# Antibody Fv variants against a Rho termination factor-like domain protein

The target is a Rho termination factor-like N-terminal domain-containing protein from Bacillota, possibly just one domain of it.

Target sequence: MILGVSILAKIYAPNKGYAGVTAGVSFSNGVGETEDKWLIQWFKNKGYKVVEEKKLEELTVAELRKMAAEKGIEGYSDMRKAELIKTLEG

Starting Fv: VH: QVQLVQSGAEVKKPGSSVKVSCKASGYTFTDYLMSWVRQAPGQGLEYLGYIDPENDLANYNEKFKGRVTITADKSTSTAYMELSSLRSEDTAVYYCARQPIFESGPGGKYVWGQGTMVTVSS VL: DVVMTQSPLSLPVTLGQPASISCRSSQSLLQPNGVLALNWFQQRPGQSPRRLIYKASDRDSGVPDRFSGSGSGTDFTLKISRVEAEDVGVYYCMQHVNSQITFGQGTKLEIK

The site combines a helix bearing Trp38, Trp42 and Lys46, the nearby loop residue Asp36, and a largely extended stretch from Val21 to Ser28. In the starting design, CDR-H2 lies against the helix, CDR-H3 reaches from the helix to Ala23 and Gly24, and CDR-L3 meets Asp36.

Binder residues are marked VH or VL, and unmarked residues belong to the target. Numbering is sequential along each chain. All structures and binding effects here are computed estimates that still need experimental testing.

## VH A58G and VL P32Q

Given VH A58G and VL P32Q, the variant is expected to bind more weakly than the starting design, which remains the running best. VH Ala58 makes a backbone hydrogen bond with Trp38, and VL Pro32 grazes Ser26. The variant cannot be placed reliably on the target. Both substitutions add backbone freedom, which may loosen their loops.

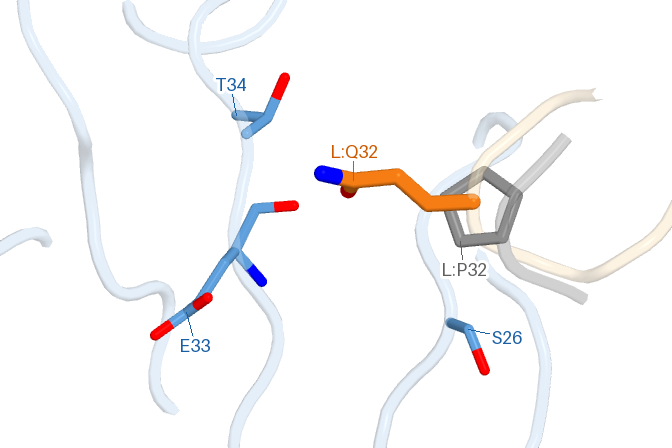
VL P32Q overlaid on the starting pose, with the old side chain gray, the new one orange, and target Ser26, Glu33 and Thr34 blue. In every panel, a dashed line is a polar contact in that particular model; some don't hold up in repeat predictions, and the text doesn't count them.

## VH D52M and VL S99K

With VH D52M and VL S99K, predicted binding moves downward. VH Asp52 hydrogen-bonds to Trp42 and forms a salt bridge with Lys46, while VL Ser99 hydrogen-bonds to Asp36. No dependable complex emerges for the variant. Methionine cannot supply the salt bridge, and lysine may be too long for the serine's niche despite complementing Asp36 in charge.

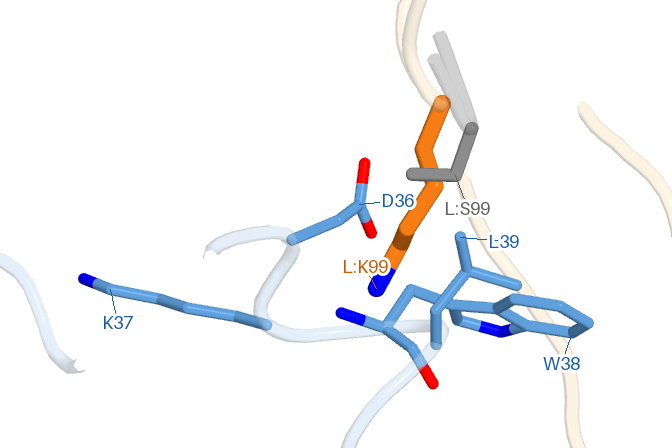
VL S99K overlaid on the starting pose beside Asp36, Lys37, Trp38 and Leu39.

## VH N55L/F102Y

Carrying VH N55L/F102Y, the Fv is predicted to bind worse than the running best. VH Asn55 rests against Asn45, and VH Phe102 sits among Ala23, Trp38 and Leu39. The new contacts are uncertain, but a tyrosine hydroxyl may suit that nonpolar patch poorly, and leucine removes a polar neighbour of Asn45.

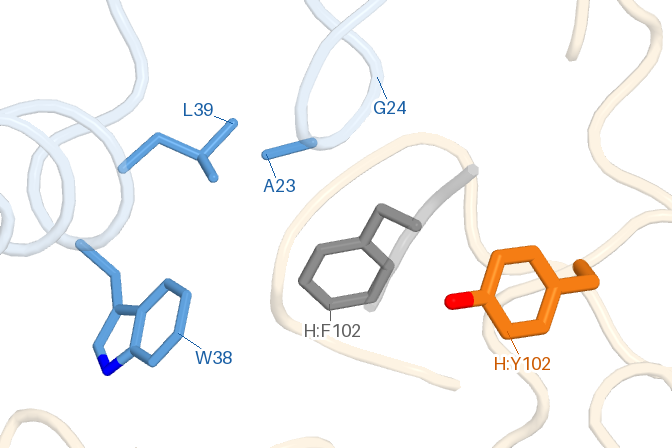
VH F102Y overlaid on the starting pose among Ala23, Gly24, Trp38 and Leu39.

## VH S104G and VL H96N

The computed consequence of VH S104G and VL H96N is a large gain in binding, and both carry forward in the new running best. VH Ser104 only brushes Val21, and the glycine has no steady contact. VL His96 has none either, while the asparagine just reaches Gly24.

The larger change is a shift in pose. VH Ile101 and VH Glu103 gain backbone-to-backbone hydrogen bonds with Ala23 and Val21, respectively. VH Phe102 leaves Ala23 and Trp38 for Thr22, and VH Asn55 leaves Asn45. Glycine's flexibility, the smaller VL side chain, or both may let CDR-H3 pair with the target strand.

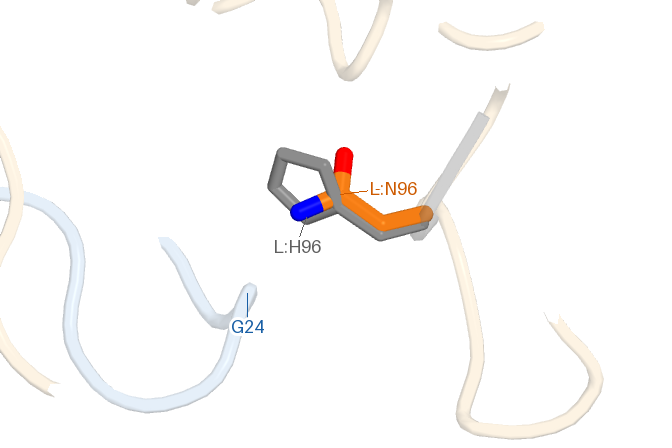
VL H96N near Gly24, with the previous binder overlaid on the new pose.

## VH E103V and VL V35Y

Given VH E103V and VL V35Y, binding is expected to fall far short of the running best. VH Glu103 packs and pairs its backbone with Val21, whereas valine merely skims Val21 and Gly24. VL Val35 contacts Ser26, but the tyrosine lies against Val21, and VL Gln31 also loses its packing with Ser26. The bulky ring may compete with CDR-H3 for Val21.

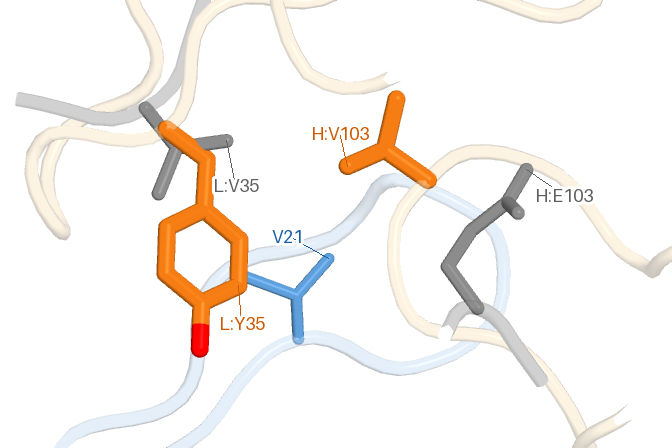
VH E103V and VL V35Y around Val21, with the previous binder overlaid on the new pose.

## VL K55L/N98H

VL K55L/N98H sends predicted binding sharply downward. VL Lys55 lies against Val21 and VL Asn98 against Asp36, and the variant has no trustworthy placement. A branched leucine or a larger histidine ring may fit poorly, though these modest contacts do not explain the size of the loss.

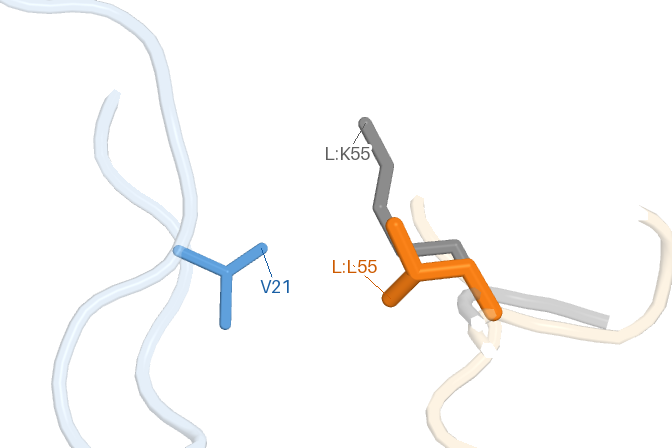
VL K55L beside Val21.

## VH E103G and VL S99R

Carrying VH E103G and VL S99R, the Fv is modelled to bind far worse than the running best, with no well-defined complex. Glycine removes the VH Glu103 side chain beside Val21 and may destabilize the backbone pairing there. Arginine replaces the small VL Ser99 that hydrogen-bonds to Asp36. As with lysine earlier, crowding is plausible, but neither substitution is tested alone.

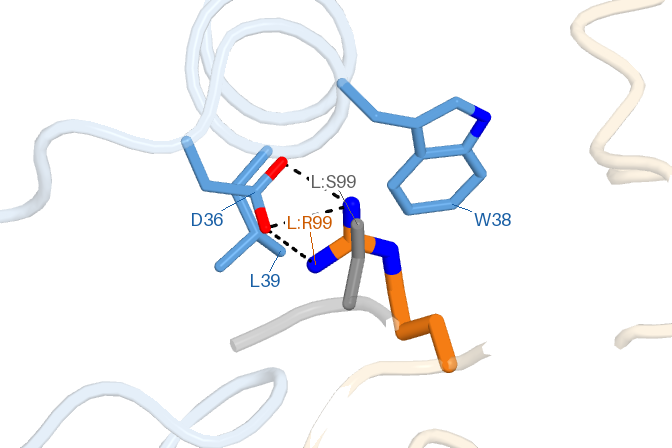
VL S99R beside Asp36, Trp38 and Leu39.

## VH L33F/L57M

For complex formation, VH L33F/L57M brings a predicted gain, and this variant becomes the running best. VH Leu33 hardly reaches Trp42, whereas phenylalanine packs against Ala23, Trp38 and Trp42. VH Met57 keeps the leucine's contacts with Trp38, Gln41 and Trp42. An aromatic ring filling space between the helix and Ala23 is a plausible explanation, although methionine's flexible fit may also contribute.

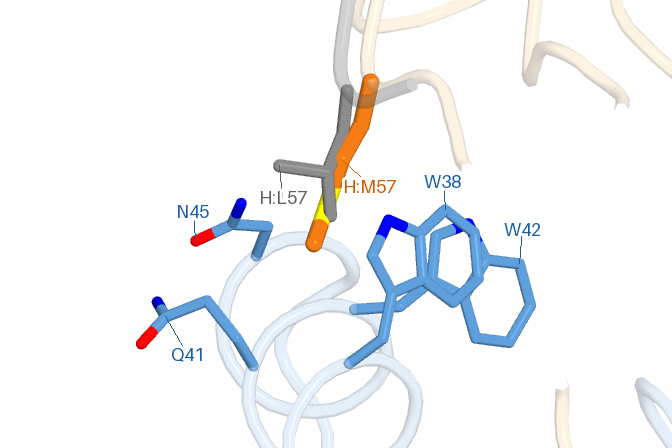
VH L57M beside Trp38, Gln41, Trp42 and Asn45.

## VH F102G and VL Q31N

Given VH F102G and VL Q31N, the variant is expected to bind much more weakly than the running best. VH Phe102 covers Thr22, and VL Gln31 hydrogen-bonds to the backbone of Gly24 and Ser26. The variant's pose is unresolved. Glycine gives up the ring entirely, and asparagine, one methylene shorter than glutamine, may not reach the target backbone.

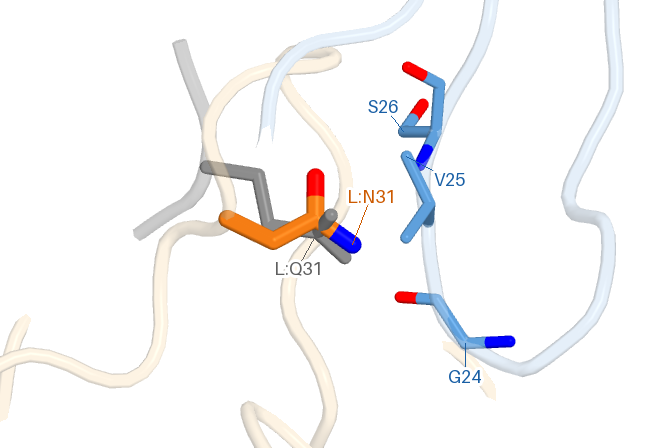
VL Q31N overlaid on the earlier pose beside Gly24, Val25 and Ser26.

## VH Y50R and VL N98D

With VH Y50R and VL N98D, predicted binding stays about level, and neither is kept. VH Tyr50 packs against Trp38, while arginine only grazes Trp38 and Leu39. VL Asp98 retains the asparagine's contact with Asp36 but brings like charges together. A new contact between VH Met57 and Asn45 may compensate, though the contacts do not fully explain this tolerance.

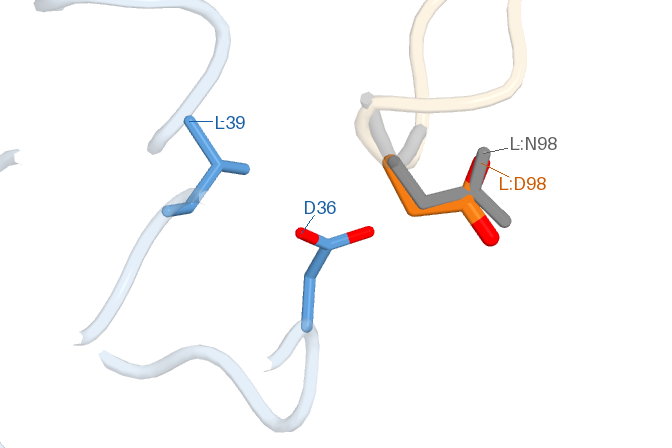
VL N98D near Asp36 and Leu39.

## VH F33M/E54W

Carrying VH F33M/E54W, the Fv is predicted to bind far worse than the running best. The substitutions remove the VH Phe33 ring from Ala23, Trp38 and Trp42, along with the VH Glu54 charge that pairs with Lys46. No reliable pose shows what replaces these interactions, and either loss could matter.

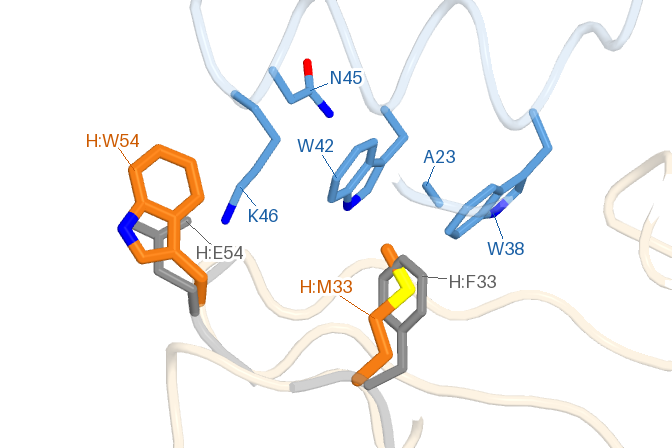
VH F33M/E54W overlaid on the earlier pose near Ala23, Trp38, Trp42 and Lys46.

## VL N33L/V35N

VL N33L/V35N makes little computed difference to binding, so the running best stands. VL Asn33 hydrogen-bonds to Ser26 and touches Ser28, while leucine gives up that bond and packs against Phe27 and Ser28. VL Asn35 contacts Ser26 as the valine does. VL Gln31 loses its hydrogen bond and packing with Ser26, so the new packing may offset weaker polar contact.

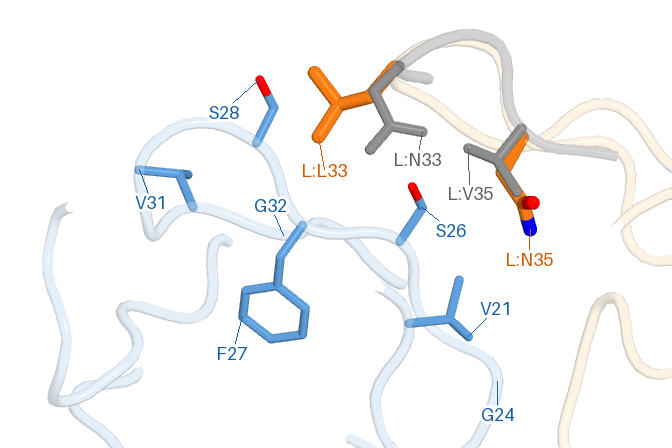
VL N33L/V35N near Val21, Gly24, Ser26, Phe27 and Ser28.

## VH F33Y/F102W

Given VH F33Y/F102W, binding is expected to drop far below the running best. Both substitutions enlarge a contacting ring: VH Phe33 against Ala23 and the two tryptophans, and VH Phe102 against Thr22. The variant cannot be positioned with confidence. A buried hydroxyl or an oversized indole could be responsible, suggesting that aromatic character alone is insufficient.

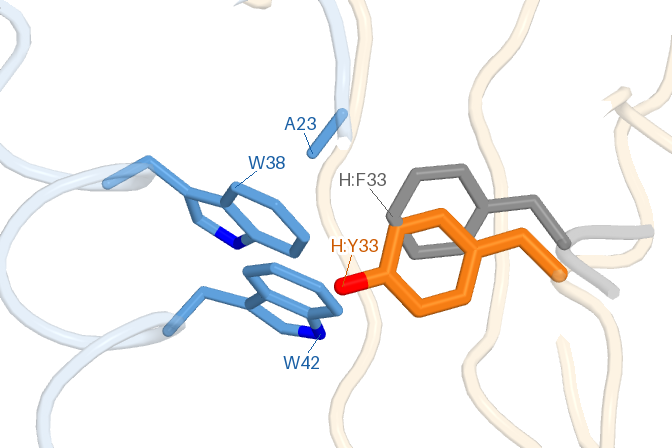
VH F33Y overlaid on the earlier pose among Ala23, Trp38 and Trp42.

## VH Y50F and VL N33S

VH Y50F and VL N33S leave predicted binding essentially unchanged and are not carried forward. VH Phe50 packs against Trp38 as tyrosine does, suggesting that the hydroxyl is dispensable. VL Ser33 preserves the hydrogen bond and packing with Ser26 but no longer reaches Ser28.

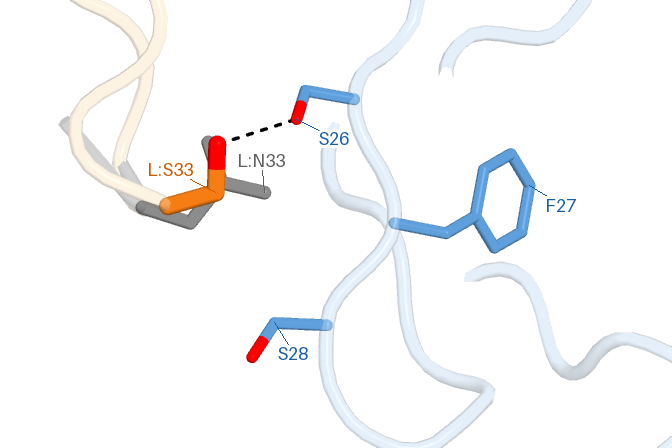
VL N33S beside Ser26, Phe27 and Ser28.

## VL Q31H/N33T

Carrying VL Q31H/N33T, the Fv is modelled to bind far worse than the running best, in a different pose. Both positions leave the region around Ser26: VL His31 hydrogen-bonds to Asn45, and VL Thr33 makes a backbone hydrogen bond with Trp38. Because other variants tolerate leucine and serine at VL position 33, losing the glutamine is the likelier cause, though it is not isolated.

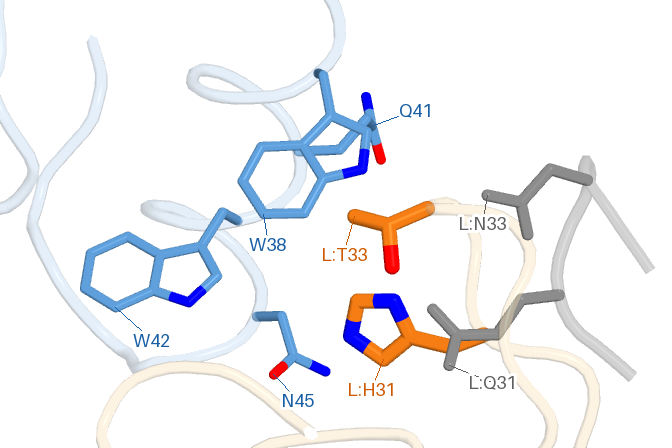
VL Q31H/N33T near Trp38, Gln41, Trp42 and Asn45, with the previous binder overlaid on the new pose.

## The resulting design and what the target favors

The best design overall carries VH L33F/L57M/S104G and VL H96N. It is predicted to bind far better than the start, with a confidently modelled interface.

Final Fv: VH: QVQLVQSGAEVKKPGSSVKVSCKASGYTFTDYFMSWVRQAPGQGLEYLGYIDPENDMANYNEKFKGRVTITADKSTSTAYMELSSLRSEDTAVYYCARQPIFEGGPGGKYVWGQGTMVTVSS VL: DVVMTQSPLSLPVTLGQPASISCRSSQSLLQPNGVLALNWFQQRPGQSPRRLIYKASDRDSGVPDRFSGSGSGTDFTLKISRVEAEDVGVYYCMQNVNSQITFGQGTKLEIK

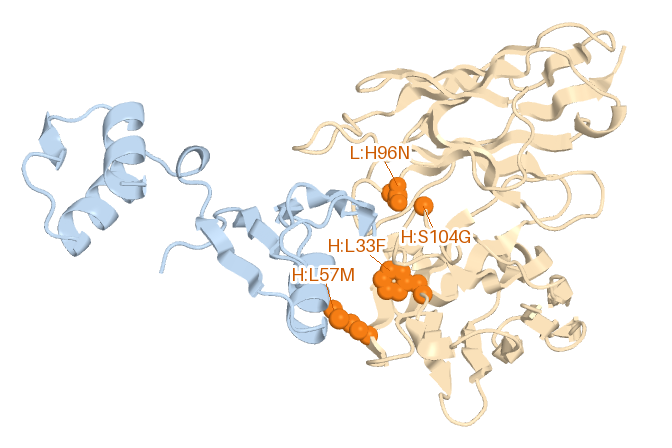
The final complex, with the target pale blue, the Fv pale orange and side chains that differ from the start as orange spheres.

Every variant changes two residues, so preferences at single positions are inferences. On the helix, the predictions favor nonpolar packing around Trp38 and Trp42 from VH Phe33 and VH Met57, with acidic VH Asp52 and VH Glu54 facing Lys46. Along the strand, they favor backbone pairing by VH Ile101 and VH Glu103, seen once VH Gly104 and VL Asn96 are present, with VH Phe102 over Thr22. VL Gln31 supplies a long polar reach to Gly24 and Ser26, and VL Ser99 a small hydrogen-bonding partner for Asp36.

VH position 50 and VL position 33 appear the most tolerant. The predictions disfavor variants that remove the acids facing Lys46, put long cations at VL position 99, or replace VH Phe33, VH Phe102, VH Glu103 or VL Gln31. They also argue against VL K55L/N98H and against VH A58G combined with VL P32Q.